# A nanobody against a Streptomyces pentapeptide repeat protein

Target, a pentapeptide repeat-containing protein from Streptomyces: MSTSPAPARRPHWPHCRRGADPTTDPVGCCGIHVPGYTTCLAHLDDRGRNTYLASLTPGADIDHRGTPFTQNLLQSLLRSLRDPTTGKPHLGKAWFSRATFTGPAHFDGARFAGGALFHEATFTHDARFDSVTFSDHAEFGGGDLHGRRHVQRGDVREGRRVPRGEVRQ

Starting nanobody, numbered sequentially along the chain: EVQLVESGGGLVQPGGSLRLSCAASDYTFSSYDMGWYRQAPGKGREFVAAILFTGLTDYADSVKGRFTISRDNSKNTVYLQMNSLRAEDTAVYYCAAYSPRTDRVAYWGQGTQVTVSS

The predicted pose of the binder on its target:
Amino acid sequence: MSTSPAPARRPHWPHCRRGADPTTDPVGCCGIHVPGYTTCLAHLDDRGRNTYLASLTPGADIDHRGTPFTQNLLQSLLRSLRDPTTGKPHLGKAWFSRATFTGPAHFDGARFAGGALFHEATFTHDARFDSVTFSDHAEFGGGDLHGRRHVQRGDVREGRRVPRGEVRQ
Amino acid sequence: EVQLVESGGGLVQPGGSLRLSCAASDYTFSSYDMGWYRQAPGKGREFVAAILFTGLTDYADSVKGRFTISRDNSKNTVYLQMNSLRAEDTAVYYCAAYSPRTDRVAYWGQGTQVTVSS
């Protein structure tokens, strides 16, 4: 990871840019665009957010890299991915690299059928992964150690290894 | 290990078109975000376009409306359709595969020359 004394690294994905200013902060919000919109999930208006969330089905691949999640936003996303037969969130590929979680991040009981990526994610409060199933690879690491919470190992299904991380206040 | 091979470069007059292809050797191609970069003589390598594993695209401002990136996962190939070419587009064009882990280019192709000249 580069440590150059430049503004925040521009993501290679189309990003929200909320708060961007050409001279003082040319990047702005790094959250990836929601498909069909020019903002990330966090900065959609309520109508756009509800439309997107309603389009999700259990097992869907999601990509919310760079997105700033409140507790309520994360819970709304996971609820939209709830498998009605198990009552638990069911995701395909789930990409959260460089996302920020500004409140408790509860993934308990979730099933990840594809790669679950949290590289350089920042957790400012508790991050819980109790009883999580990873059918594929799960990656953690990098990000702001000052904001991290303890991340417990989830259940391993199909022989996939779950990386252990630690988040502290 | 991903090997990327570009093709389709050449000499073209201003206003003309070219289509670049980048073939990838890895069966996991469908899980990569892919991109095109270019480098003119004496300059640094600059971003041109990206296409995410989901199909979402992004472009440098200098090429918006003229260039289109696309991918065909069944052929492990990414394309760059370049229309309305200008002298300023002259460069070596490089295919790139982004690391899913670091948001950085993990693999580069060897490049294909595009020359726009009257």

The structures and binding outcomes here are all computed predictions, not measurements.

## The charged residues of CDR3

Q: What happens when the nanobody's aspartate 103 is mutated to glutamate?

A: Predicted binding is essentially unchanged, and the starting design remains the parent, the design each variant is built on and compared with. The longer side chain still rests against target His12 and Trp13. Salt bridges to target Arg9 and Arg98 disappear, perhaps offset by a new backbone hydrogen bond with His12.

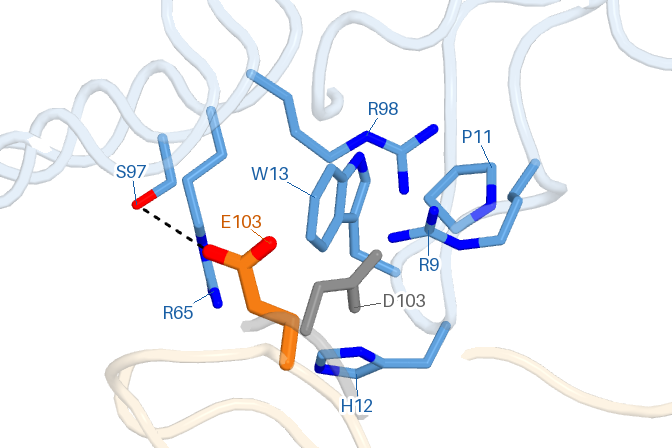
Aspartate 103 (gray) to glutamate (orange), with target residues including Arg9, His12 and Arg98 in blue. Throughout, dashed lines are the polar contacts of just the one model drawn; the text counts only contacts that most of the models share.

Q: What if aspartate 103 to glutamate is paired with arginine 104 to glutamate?

A: Predicted binding again stays level, and neither mutation is kept. Position 103 loses its salt bridges, while position 104 trades one like-charge neighbor on the target, Arg9, for another, Glu120. Reversing the charge may simply relocate the repulsion.

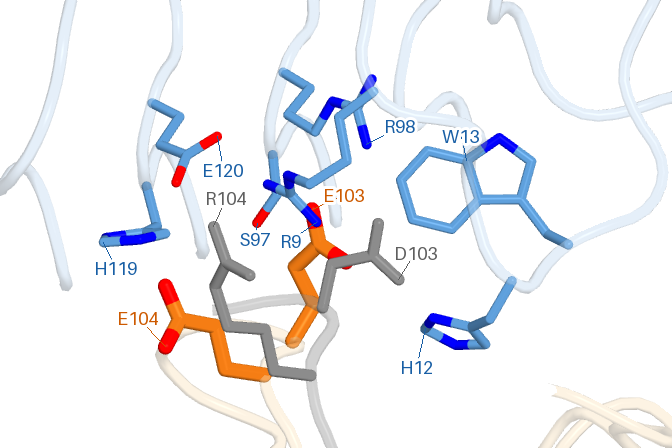
Aspartate 103 and arginine 104 to glutamate, near target Arg9, Arg98 and Glu120.

## CDR1 and CDR2 around target Lys93

Q: How does phenylalanine 53 to tryptophan fare in CDR2?

A: Predicted binding improves, making this variant the parent. Phe53 lay against target Asp63, Lys93 and Trp95. Tryptophan keeps those contacts, reaches target Asp61 and hydrogen bonds to Asp63. Its broader ring and its NH donor, which phenylalanine lacks, probably suit this partly acidic patch.

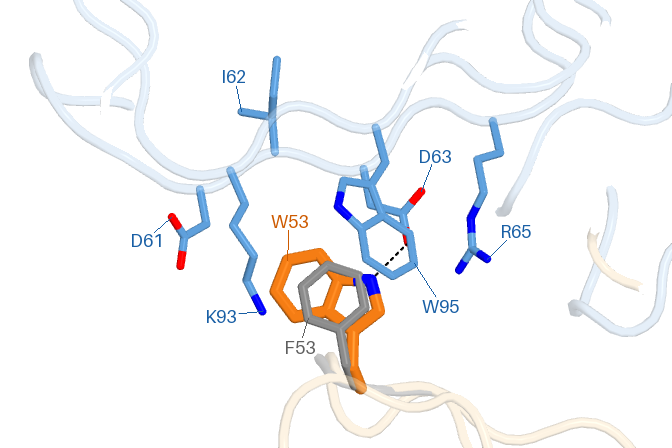
Phenylalanine 53 to tryptophan, beside target Asp61, Asp63, Lys93 and Trp95.

Q: What about serine 31 to tyrosine with aspartate 33 to asparagine, both in CDR1?

A: Predicted binding is sharply reduced, and the pair is dropped. In the parent, Ser31 hydrogen bonds to target Lys93, while Asp33 hydrogen bonds to target His12 and forms a salt bridge with target Arg65. The variant cannot be placed reliably, so added bulk and lost charge are only possible causes.

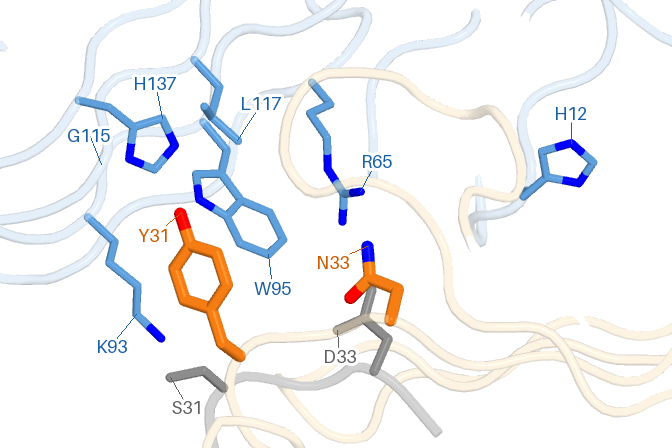
Serine 31 to tyrosine and aspartate 33 to asparagine, with target His12, Arg65 and Lys93.

Q: And serine 31 to asparagine alone?

A: This improves predicted binding and is carried forward. Asn31 hydrogen bonds to target Lys93 as serine did, so that contact does not explain the gain. Nearby adjustments may contribute: binder Trp53 now meets target Ile62, and binder Thr54 meets target Asp63.

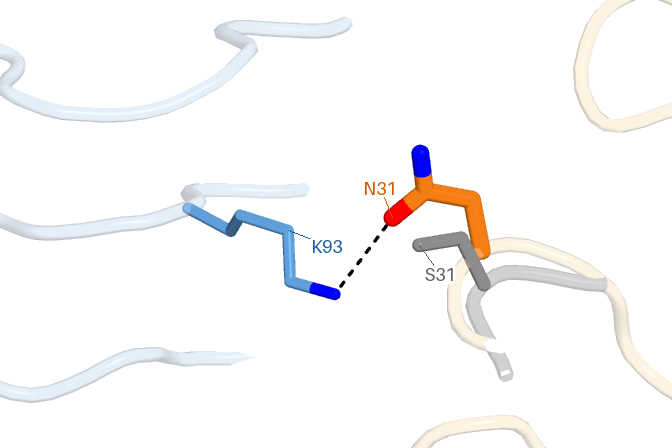
Serine 31 to asparagine, next to target Lys93.

Q: With Asn31 in place, what does returning tryptophan 53 to phenylalanine do?

A: It greatly reduces predicted binding, so Trp53 stays. The smaller ring still touches target Asp63 and Trp95, but loses Asp61, Ile62, Lys93 and the hydrogen bond. Both reach and hydrogen bonding plausibly matter here.

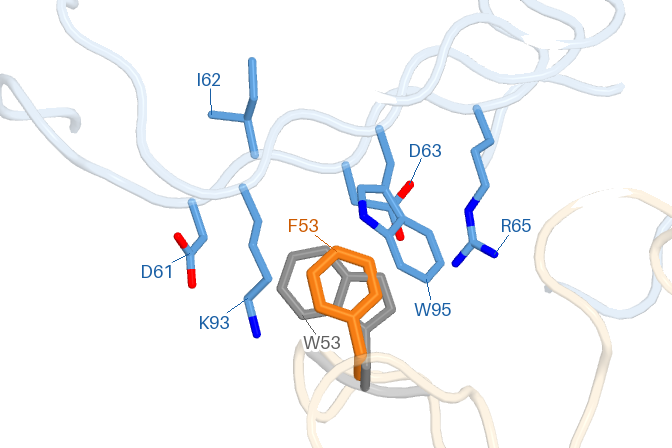
Tryptophan 53 to phenylalanine, among target Asp61, Ile62, Asp63, Lys93 and Trp95.

## Around target His12, Trp13 and Trp95

Q: What follows from mutating aspartate 103 to leucine in CDR3?

A: Predicted binding is about the same, and the parent stands. Leucine gives up the salt bridges to target Arg9 and Arg98 but settles against target Trp13, Ser97 and Arg98. Nonpolar contact may compensate for the missing charge.

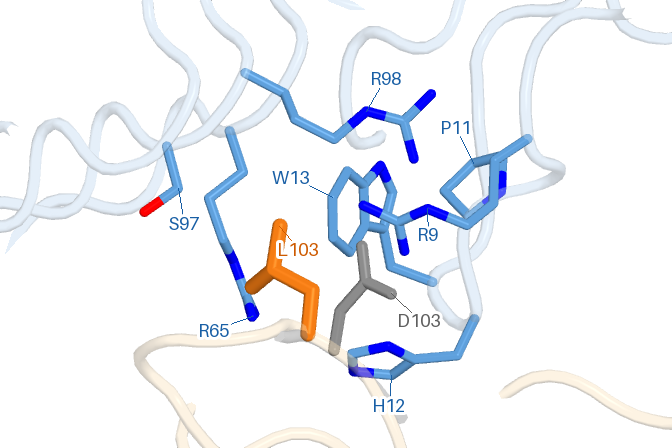
Aspartate 103 to leucine, near target Arg9, Trp13, Ser97 and Arg98.

Q: How does leucine 56 to serine in CDR2 combine with aspartate 103 to tryptophan?

A: The result is a large reduction in predicted binding, and both are discarded. Leu56 covered target Pro14 and Ile32, whereas small, polar serine finds no lasting contact. Trp103 loses the salt bridges but lies against target Arg9, Trp13 and Arg98 and hydrogen bonds to Glu120. Lost hydrophobic contact at 56, bulk at 103, or both could be responsible.

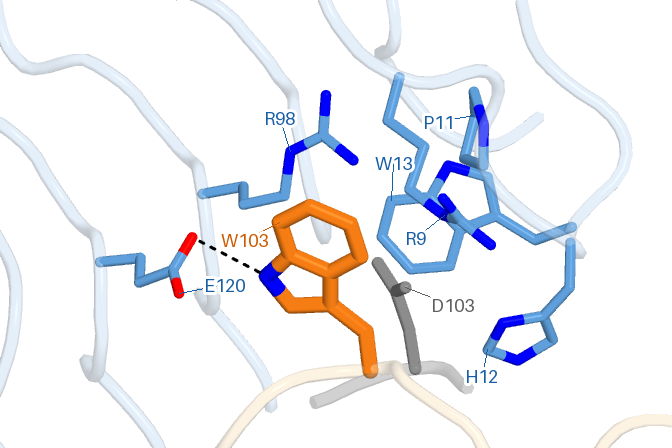
Aspartate 103 to tryptophan, with target Arg9, Trp13, Arg98 and Glu120.

Q: What comes of aspartate 33 to tyrosine plus aspartate 58 to phenylalanine?

A: Predicted binding falls steeply, and neither is kept. Aromatic rings replace Asp33, the partner of target His12 and Arg65, and CDR2's Asp58, which touched target Pro14. No dependable bound arrangement emerges, so contacts cannot show which mutation does the damage.

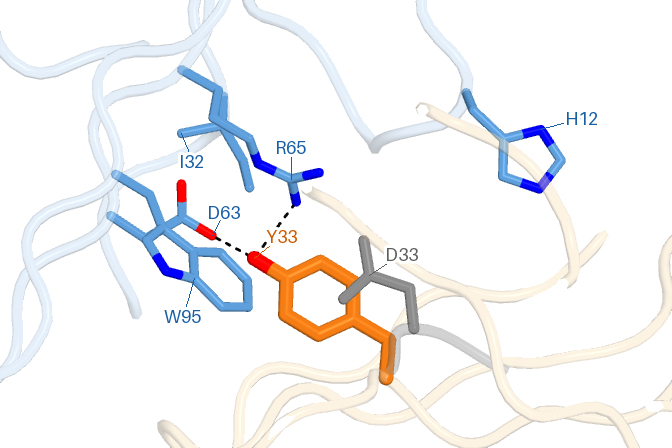
Aspartate 33 to tyrosine, near target His12, Arg65 and Trp95.

Q: What is the effect of tryptophan 53 to leucine?

A: Predicted binding is much reduced, and the parent is retained. Of tryptophan's whole patch, leucine only grazes target Trp95. The nanobody shifts, separating its Asn31 from target Lys93 and its Pro100 from Trp95. This suggests that the large ring helps position the other loops.

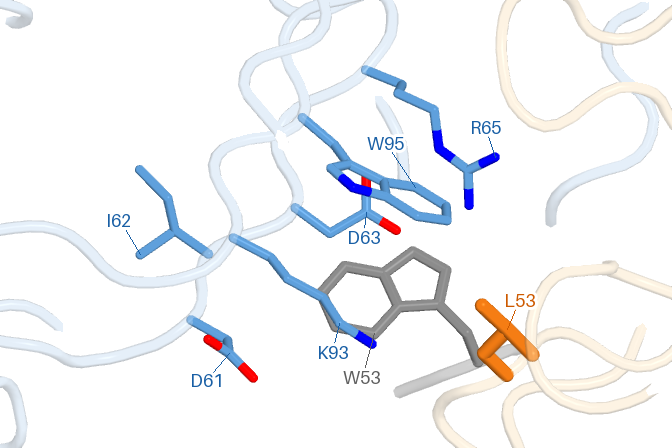
Tryptophan 53 to leucine, beside target Asp63, Lys93 and Trp95.

Q: What about aspartate 33 to glycine together with threonine 102 to serine?

A: This variant also has strongly reduced predicted binding and is set aside. Glycine removes the side chain that paired with target Arg65. Thr102, in CDR3, made a backbone hydrogen bond with target Arg9, which serine could in principle keep. Suspicion falls on position 33, but the variant's placement is uncertain and neither mutation is tested alone.

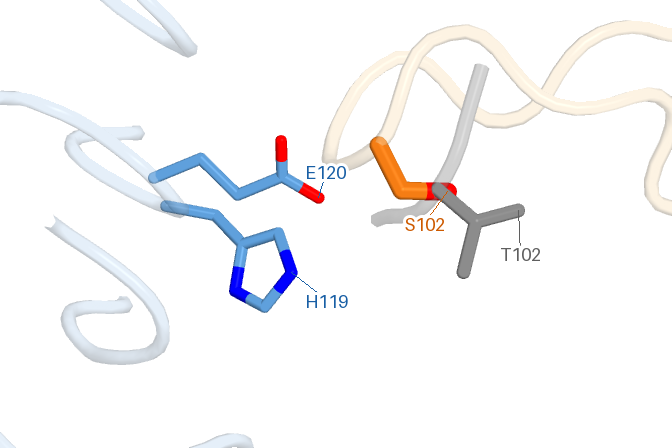
Threonine 102 to serine, with target His119 and Glu120.

## Target Pro14 and the surrounding loops

Q: How do leucine 52 to threonine and aspartate 58 to asparagine fare in CDR2?

A: Together they improve predicted binding, and both enter the parent. Thr52 only brushes target Trp13 and Ile32, where leucine sat closely. Asn58 keeps target Pro14, adds Trp13 and hydrogen bonds to the His12 backbone, while binder Leu56 gains target His33 and Pro35. The amide's hydrogen bond donor may help, as may a smaller residue at 52, but their effects cannot be separated.

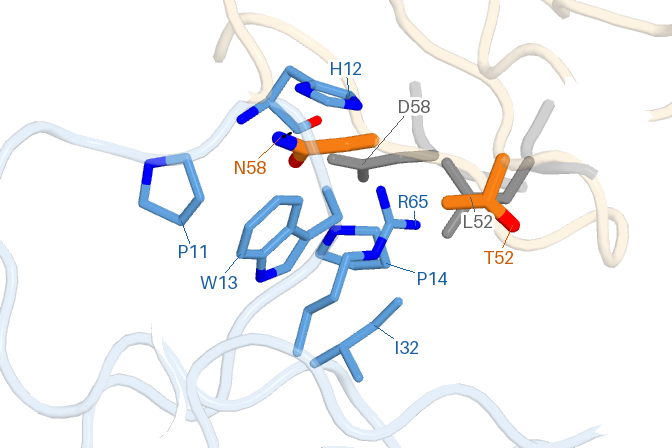
Leucine 52 to threonine and aspartate 58 to asparagine, near target His12, Trp13, Pro14 and Ile32.

Q: What does serine 30 to lysine do in CDR1?

A: It leaves predicted binding practically unchanged and is not adopted. Either residue merely skims target Lys93, so this position probably contributes little.

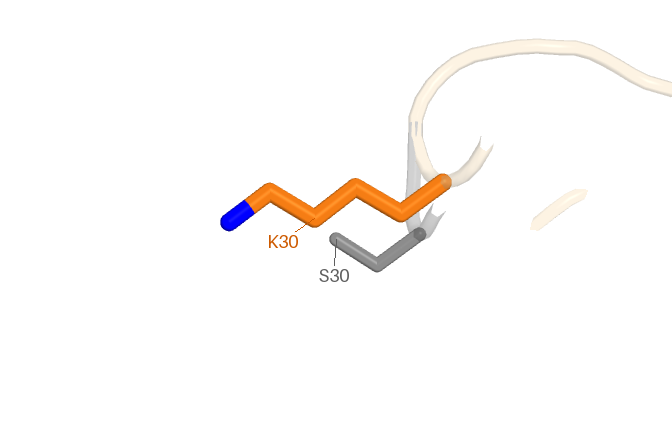
Serine 30 to lysine, with no target residue close enough to draw.

Q: And leucine 56 to phenylalanine?

A: Predicted binding is reduced, so Leu56 remains. The ring retains target Pro14, Ile32 and Pro35 and exchanges His33 for Val34. Such similar contacts do not readily explain the loss, though branched leucine may fit better than a flat ring.

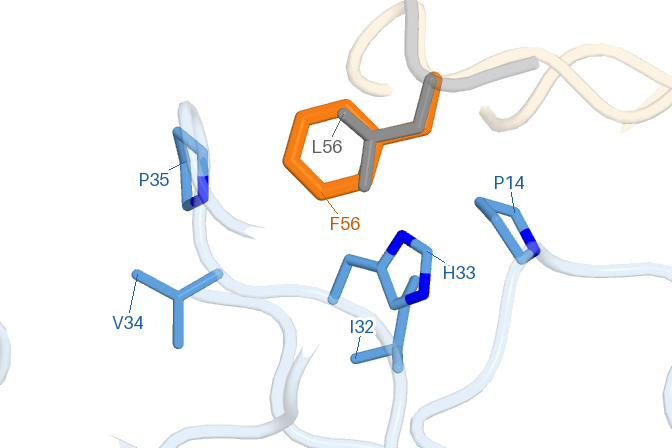
Leucine 56 to phenylalanine, against target Pro14, Ile32, His33, Val34 and Pro35.

## CDR3 beside target Trp95

Q: What happens with proline 100 to tryptophan?

A: There is no clear change in predicted binding, and Pro100 stays. Tryptophan preserves the contact with target Trp95 and extends to target Leu117, without evident benefit.

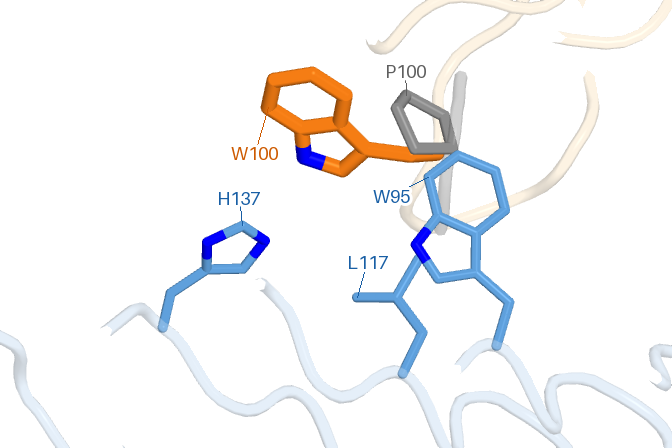
Proline 100 to tryptophan, near target Trp95, Leu117 and His137.

## The whole interface

The best design carries serine 31 to asparagine, leucine 52 to threonine, phenylalanine 53 to tryptophan and aspartate 58 to asparagine. Its interface is confidently modeled, and predicted binding is greatly improved over the start.

Final sequence: EVQLVESGGGLVQPGGSLRLSCAASDYTFSNYDMGWYRQAPGKGREFVAAITWTGLTNYADSVKGRFTISRDNSKNTVYLQMNSLRAEDTAVYYCAAYSPRTDRVAYWGQGTQVTVSS

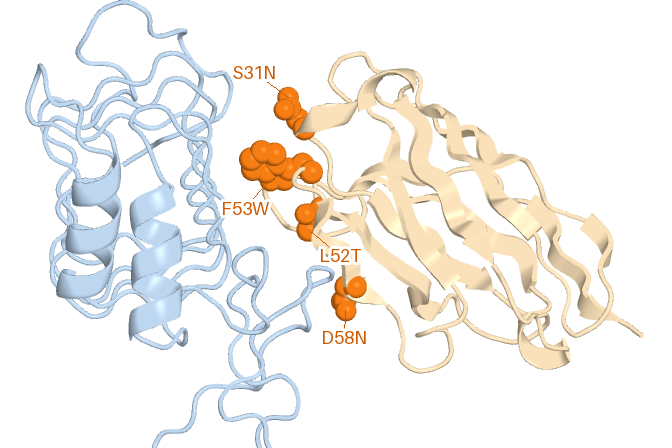
The final complex, with the target pale blue, the nanobody pale orange and mutated side chains as orange spheres.

The predictions most clearly favor tryptophan at binder position 53, a broad ring that spans target Asp61, Lys93 and Trp95 and hydrogen bonds to Asp63. They also favor asparagine at 31 facing target Lys93, aliphatic leucine at 56 over target Pro14 and Ile32, and the polar pair Thr52 and Asn58 near target Trp13.

Binder Asp33 looks worth preserving beside target His12 and Arg65: every variant replacing it fares far worse, although each carries a second mutation. CDR3 is more tolerant, accepting glutamate or leucine at 103 and tryptophan at 100 without predicted gain. The predictions argue against shrinking residue 53, placing phenylalanine at 56, or combining serine at 56 with tryptophan at 103.